Interviewer: The target is a tRNA adenosine deaminase from Corynebacterium, possibly one domain of it: MAKTIVLHPFEGVEFPTPSGTGMVRFGDDLDAVAAVLGPDFTRTPGSSRITFDEPFVHVSIGDGGVEFIELAADEPGAAIELGGVDLARLDAIECARHLREVNGDADVNEDEAPASYVYAGIGVSVWQSHALQTALDELAAARAADEEPEEGIDFFEGEVELARHFEAIGLASRGYVQEYFA

The starting design is a 74-residue minibinder: MSREFTVNEKALIFWLARDAAEYIRANGDTDADANVGLFEDQVEALAEKIDADYDDVLEAFMDQLRQRARRGFR

Structure prediction before any mutation:
Amino acid sequence: MAKTIVLHPFEGVEFPTPSGTGMVRFGDDLDAVAAVLGPDFTRTPGSSRITFDEPFVHVSIGDGGVEFIELAADEPGAAIELGGVDLARLDAIECARHLREVNGDADVNEDEAPASYVYAGIGVSVWQSHALQTALDELAAARAADEEPEEGIDFFEGEVELARHFEAIGLASRGYVQEYFA
Amino acid sequence: MSREFTVNEKALIFWLARDAAEYIRANGDTDADANVGLFEDQVEALAEKIDADYDDVLEAFMDQLRQRARRGFR
């Protein structure tokens, strides 16, 4: 049975639960979040970030409640859908292109492109520690080098596979997006 | 402007940088330059192993570490 997580821009994230589905909404307090994600979470003293392990989710809870929800996108068997499209199945280049289309004419923060994008029109962010395009470029350069044994090529091929998909997909409240981009 | 590294030497340097980035992020940080001191002994050992100047290996390592240690899921 596949798990399906559904992004609802500027409203929250819908998670599967044993009884069906539950929604973590922007503005929720921790008790409301735990009612959906369960009572077992980790918190660093003085931090707004709360970590749930099942599913693996970071929730940032500020003075006004939940303001950012970040999902591990690299876990097998989990769908993360926006408008019926599973973002976790797209490779990082395809995913970025799709999100830009959905974002329309709204701003995109590309300060850390191609590893990270923030799509202001839908409050979606994506991130990976080593960008797929960079990994592809490095592999191409390694293959063009005439002097190297296969072990180095194998490493760079592995890097492309590790970079195939974004590692994190986040959803932000309107206020959080505005503070991030201001 | 520095020594050119072979594909295998680059792979070793980039692997070390990937491991260092995971360590930094696991400790709640994303500042590669502030954390370089944690990895200097390892960079020096790698430079000796591949018969390269420490500063050349450090430069390549730091270029990769800055890219990989950026904010993220962790």

Where do they meet?

Designer: The binder's first helix lies along target Gly152, Phe155, Phe156 and Glu159. Its third helix and tail reach target His130 and Glu112. Every structure and effect here is computed by comparing predicted interfaces, not measured.

Interviewer: What would you expect from changing binder arginine 70 to glutamine?

Designer: Roughly unchanged binding. This tail arginine forms a salt bridge with target Glu112, whereas glutamine finds no steady partner and the pose shifts. The bridge seems dispensable, and the starting design remains the running best.

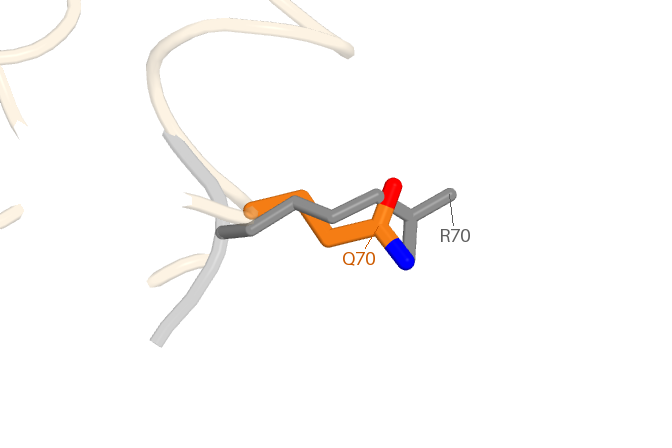
Arginine 70 to glutamine, with the old binder overlaid on the new pose and no target residue near enough to draw; close-ups show old side chains gray, new ones orange and the target blue. Here and below, any dashes link polar atoms that lie close in one sampled model; the text follows the consensus of the predictions, so the two can differ.

Interviewer: How would you classify the effect of alanine 11 to tyrosine?

Designer: Predicted binding is greatly decreased. Ala11, in the first helix, rests against target Phe155. With tyrosine there is no reliable pose, perhaps because the ring cannot fit.

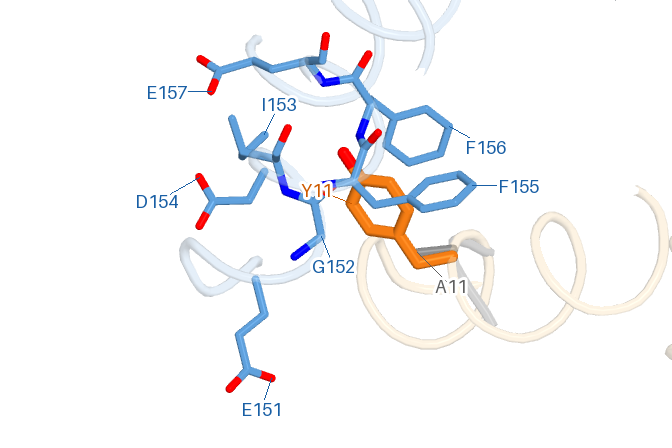
Alanine 11 to tyrosine, overlaid on the earlier pose, near target Gly152, Phe155 and Phe156.

Interviewer: Rank phenylalanine 14 to serine against the running best.

Designer: The mutant is predicted to bind more strongly and becomes the running best. Phe14 touches target Phe155 and Phe156; serine keeps only Phe155. Binder Ala11 now reaches Phe156, though binder Arg68 loses a hydrogen bond to target His130. The smaller side chain may let the helix settle closer.

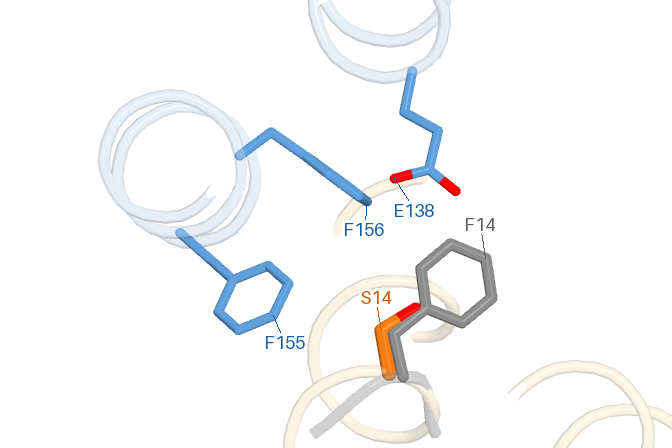
Phenylalanine 14 to serine, beside target Glu138, Phe155 and Phe156.

Interviewer: What does asparagine 8 to lysine do to affinity?

Designer: It lowers predicted affinity. Asn8, early in the first helix, hydrogen-bonds to the backbone of target Gly152. Lysine trades that for packing and a salt bridge with target Glu151, apparently a poor exchange.

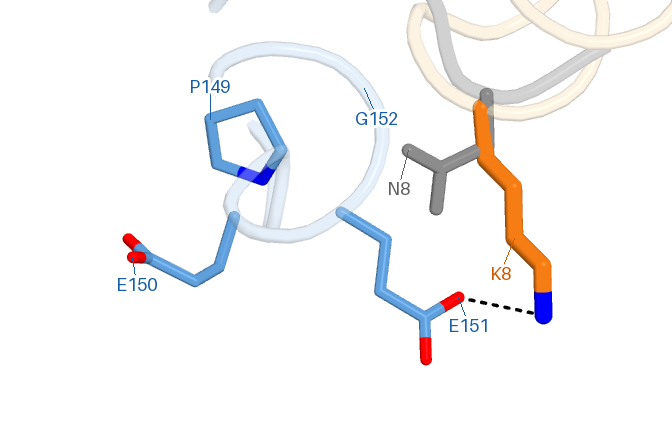
Asparagine 8 to lysine, beside target Glu151 and Gly152.

Interviewer: What follows from asparagine 8 to histidine?

Designer: Decline, in the prediction. Histidine only grazes target Glu151 and Gly152, and the backbone bond is again missing. Asparagine stays.

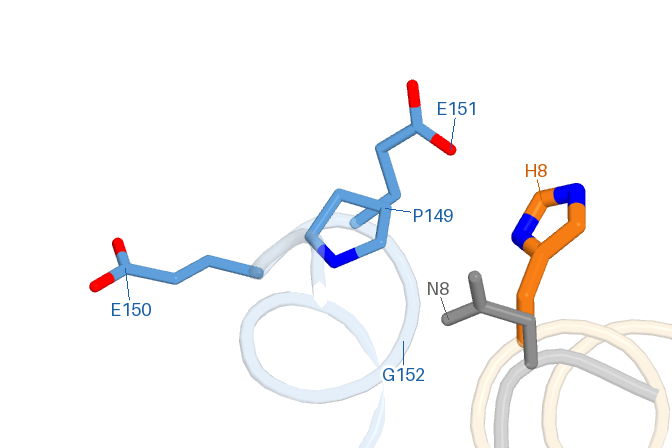
Asparagine 8 to histidine, beside target Glu151 and Gly152.

Interviewer: Does alanine 11 to methionine damage the interface?

Designer: Yes, predicted binding suffers badly. Alanine now nestles against both target Phe155 and Phe156, and methionine yields no dependable pose. Even a flexible hydrophobic chain seems too big here.

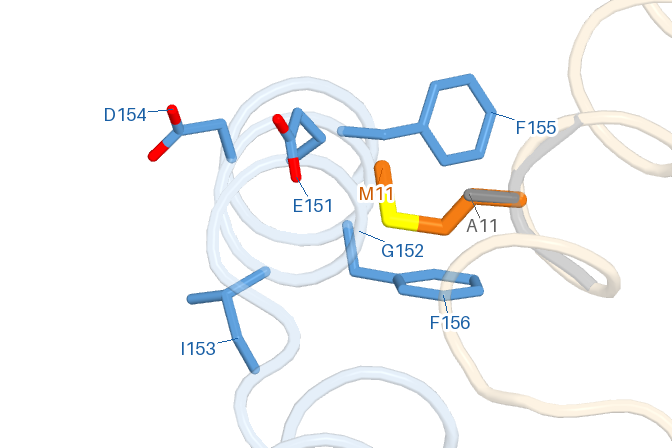
Alanine 11 to methionine, overlaid on the earlier pose, near target Phe155 and Phe156.

Interviewer: What would you expect from arginine 68 to glutamine?

Designer: Expect much weaker binding. From the third helix, Arg68 lies against target His130 and forms a salt bridge with target Glu159. Glutamine is shorter and neutral, and the binder finds no convincing placement.

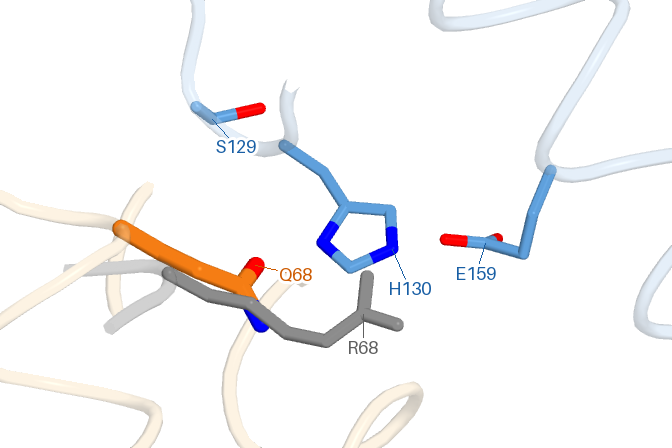
Arginine 68 to glutamine, near target His130 and Glu159.

Interviewer: Classify arginine 18 to glutamate.

Designer: Predicted binding is sharply decreased. Arg18, in the first helix, contacts target Phe155 and Leu162 and also pairs with Glu159. The mutant has no trustworthy pose, plausibly because repulsion replaces that attraction.

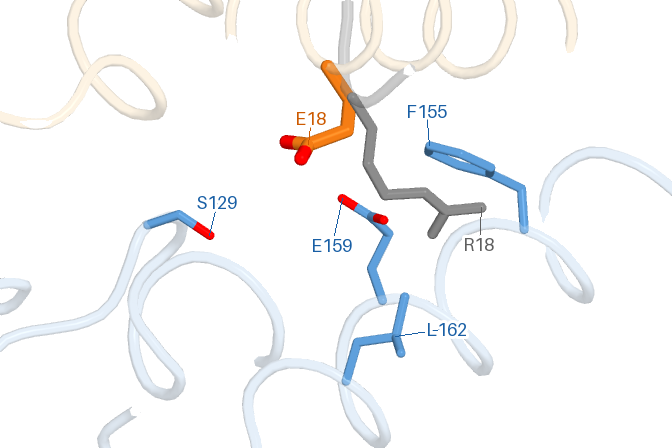
Arginine 18 to glutamate, near target Phe155, Glu159 and Leu162.

Interviewer: Which binds more strongly, arginine 68 to asparagine or the running best?

Designer: The running best, by a wide predicted margin. Asparagine has neither the charge nor the reach that arginine offers target Glu159, and no clear pose emerges.

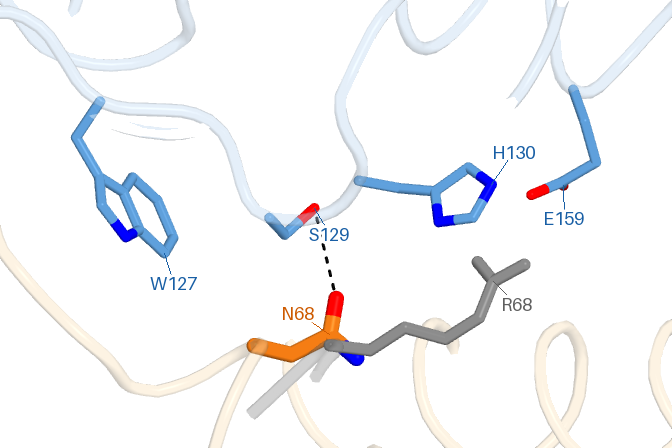
Arginine 68 to asparagine, near target Trp127, His130 and Glu159.

Interviewer: What does arginine 68 to histidine do to affinity?

Designer: It lowers predicted affinity steeply, leaving the pose uncertain. Histidine is short and mostly neutral, so it probably cannot replace the bridge to target Glu159.

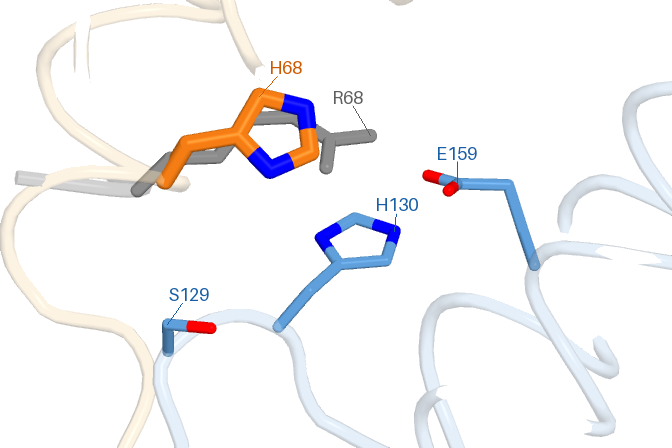
Arginine 68 to histidine, overlaid on the earlier pose, near target His130 and Glu159.

Interviewer: A verdict on valine 7 to phenylalanine?

Designer: Decline, and a large predicted one. Val7, in the first helix, sits among target Ala142, Pro149, Gly152 and Phe156. The ring picks up target Ala141, Ala145 and Glu147 but loses Pro149 and Gly152, while the backbone bond to Glu147 survives. Fit seems to matter more than added hydrophobic surface.

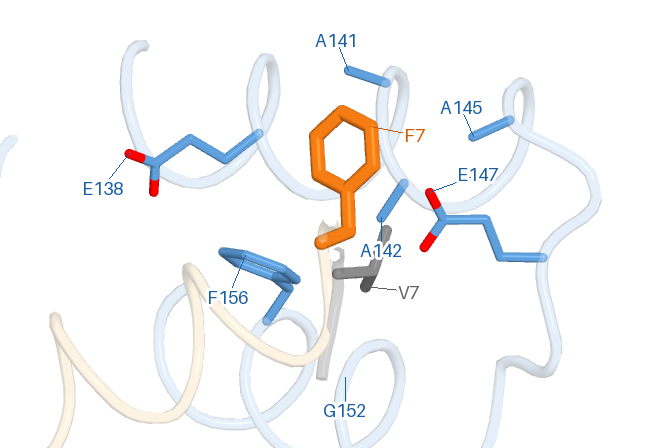
Valine 7 to phenylalanine, among target Ala142, Ala145, Glu147 and Phe156.

Interviewer: Would tryptophan 15 to glutamate harm the interface?

Designer: No, it is predicted to benefit binding, and it joins Ser14 in the running best. Both side chains touch target Phe155 from the first helix, so local contacts don't explain the gain. The differences lie in the binder's tail: the Gly72 backbone bonds to target Glu112, and Phe73 leaves target Glu70 while gaining target Ala172 and Tyr176.

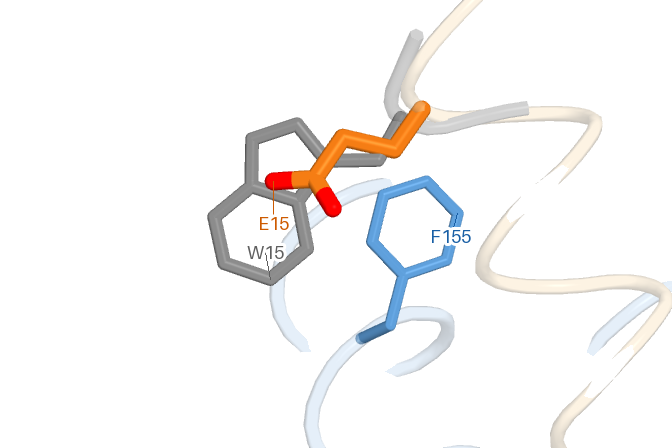
Tryptophan 15 to glutamate, beside target Phe155.

Interviewer: What would you expect from asparagine 8 to aspartate?

Designer: Expect stronger binding, so this substitution is carried forward too. Asparagine bonds only to the backbone of target Gly152, while aspartate bonds to those of Glu150, Glu151 and Gly152, still touching Pro149. A carboxylate suits the exposed backbone NH groups where a helix begins. That apparently outweighs Glu150's nearby negative charge and a lost backbone bond from binder Arg71 to target Trp127.

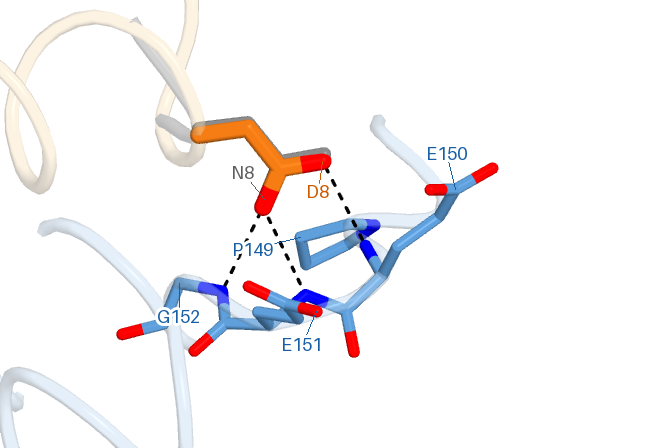
Asparagine 8 to aspartate, beside target Pro149, Glu150, Glu151 and Gly152.

Interviewer: How do you classify aspartate 8 to arginine?

Designer: Predicted binding is decreased. Arginine forms a salt bridge with target Glu151 but gives up the backbone bonds. As with lysine, complementing this acidic loop's charge seems worth less than gripping its backbone.

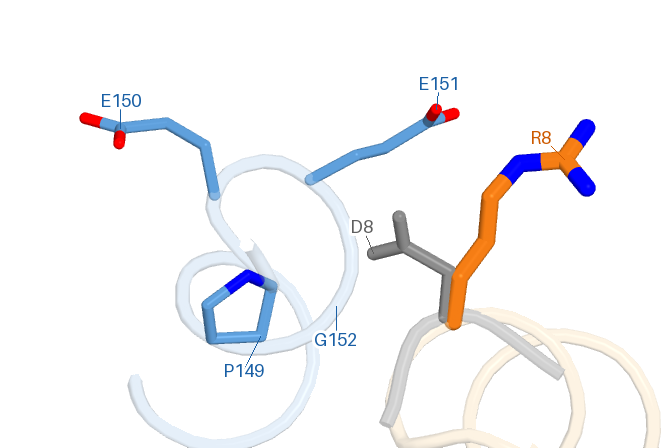
Aspartate 8 to arginine, beside target Glu150, Glu151 and Gly152.

Interviewer: Rank arginine 68 to tyrosine against the running best.

Designer: The running best is predicted to bind far more strongly. Tyrosine still lies against target His130, but drops the hydrogen bond arginine now makes to it, and offers target Glu159 a hydrogen bond instead of a salt bridge. Binder Arg18 also slips off target Leu162, and binder Arg70 off target Glu112. Every replacement tried here points to a need for positive charge.

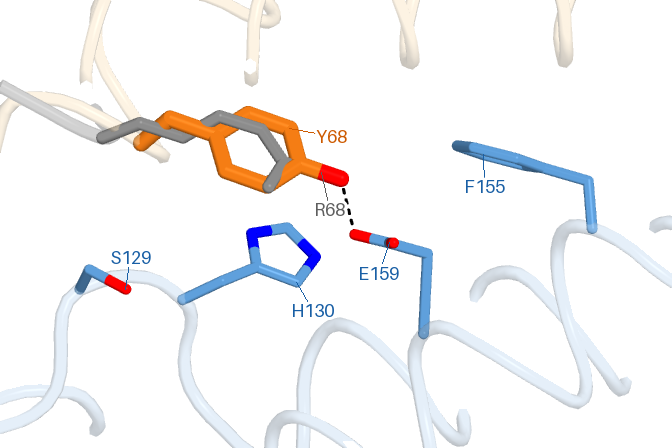
Arginine 68 to tyrosine, beside target His130, Phe155 and Glu159.

Interviewer: What does arginine 74 to valine do to affinity?

Designer: Nothing meaningful; predicted affinity holds steady, and arginine stays. The binder's last residue bonds to target Tyr176 through its backbone, which valine does too.

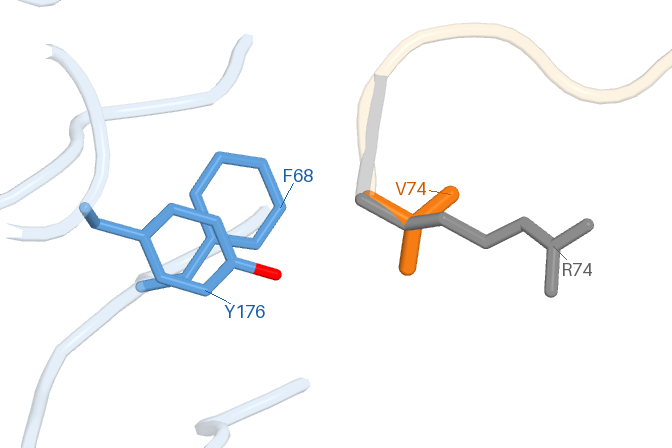
Arginine 74 to valine, near target Phe68 and Tyr176.

Interviewer: And valine 7 to aspartate?

Designer: Decline, predicted to be severe. Of valine's target partners, aspartate keeps only Ala142. Neighboring binder Asp8 also loses target Pro149 and its bonds to the Glu150 and Glu151 backbones. A charge in this largely nonpolar niche probably unseats both residues.

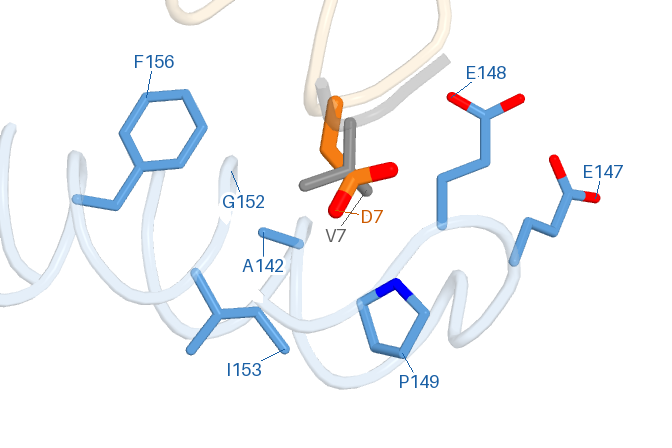
Valine 7 to aspartate, near target Ala142, Glu147, Pro149 and Phe156.

Interviewer: Does arginine 74 to lysine damage the interface?

Designer: No, predicted binding holds, and the running best is unchanged. Lysine just brushes target Phe68 and Tyr176 and lacks the backbone bond, so even that bond seems to contribute little.

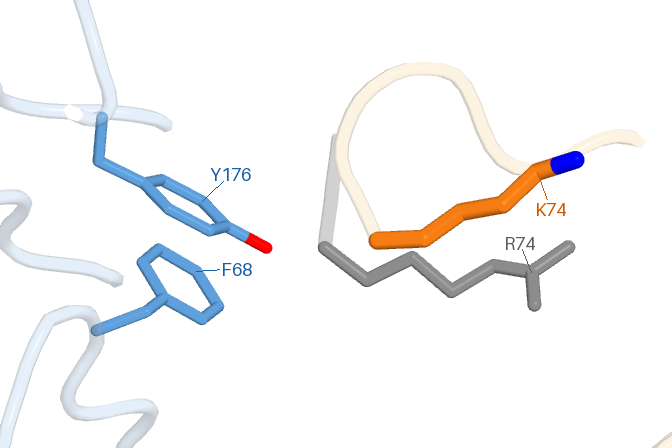
Arginine 74 to lysine, near target Phe68 and Tyr176.

Interviewer: Which design comes out best overall?

Designer: The one combining phenylalanine 14 to serine, tryptophan 15 to glutamate and asparagine 8 to aspartate. It has a confidently modelled interface and is predicted to bind far better than the start: MSREFTVDEKALISELARDAAEYIRANGDTDADANVGLFEDQVEALAEKIDADYDDVLEAFMDQLRQRARRGFR

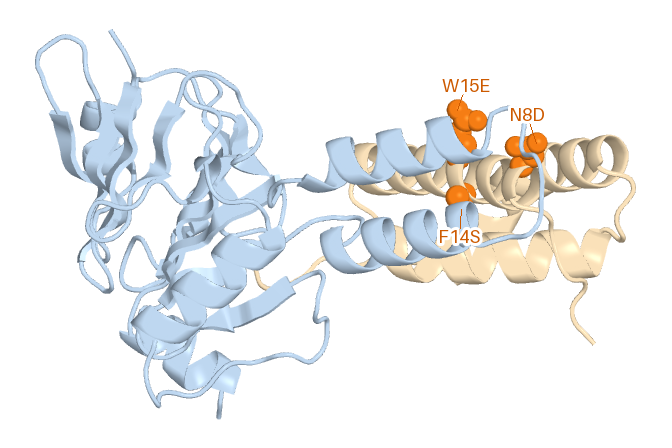
The final complex, with the target pale blue, the binder pale orange and side chains that differ from the start as orange spheres.

Interviewer: So what does this target want from a binder?

Designer: The predictions favor a first helix that fits closely: compact, nonpolar valine at 7, aspartate at 8 to hold the target's backbone from Glu150 to Gly152, and small alanine at 11 against target Phe155 and Phe156. Serine at 14 and glutamate at 15 do better than the original aromatics. Arginines at 18 and 68 supply the positive charge for target Glu159.

In the tail, binder Phe73 sits among target Phe68, Val118, Ala172, Tyr176 and Tyr180, though no substitution tests it, while positions 70 and 74 tolerate the changes tried. The predictions argue against bulk at 7 or 11, acid at 7 or 18, giving up arginine at 68, and trading the backbone bonds at 8 for a salt bridge.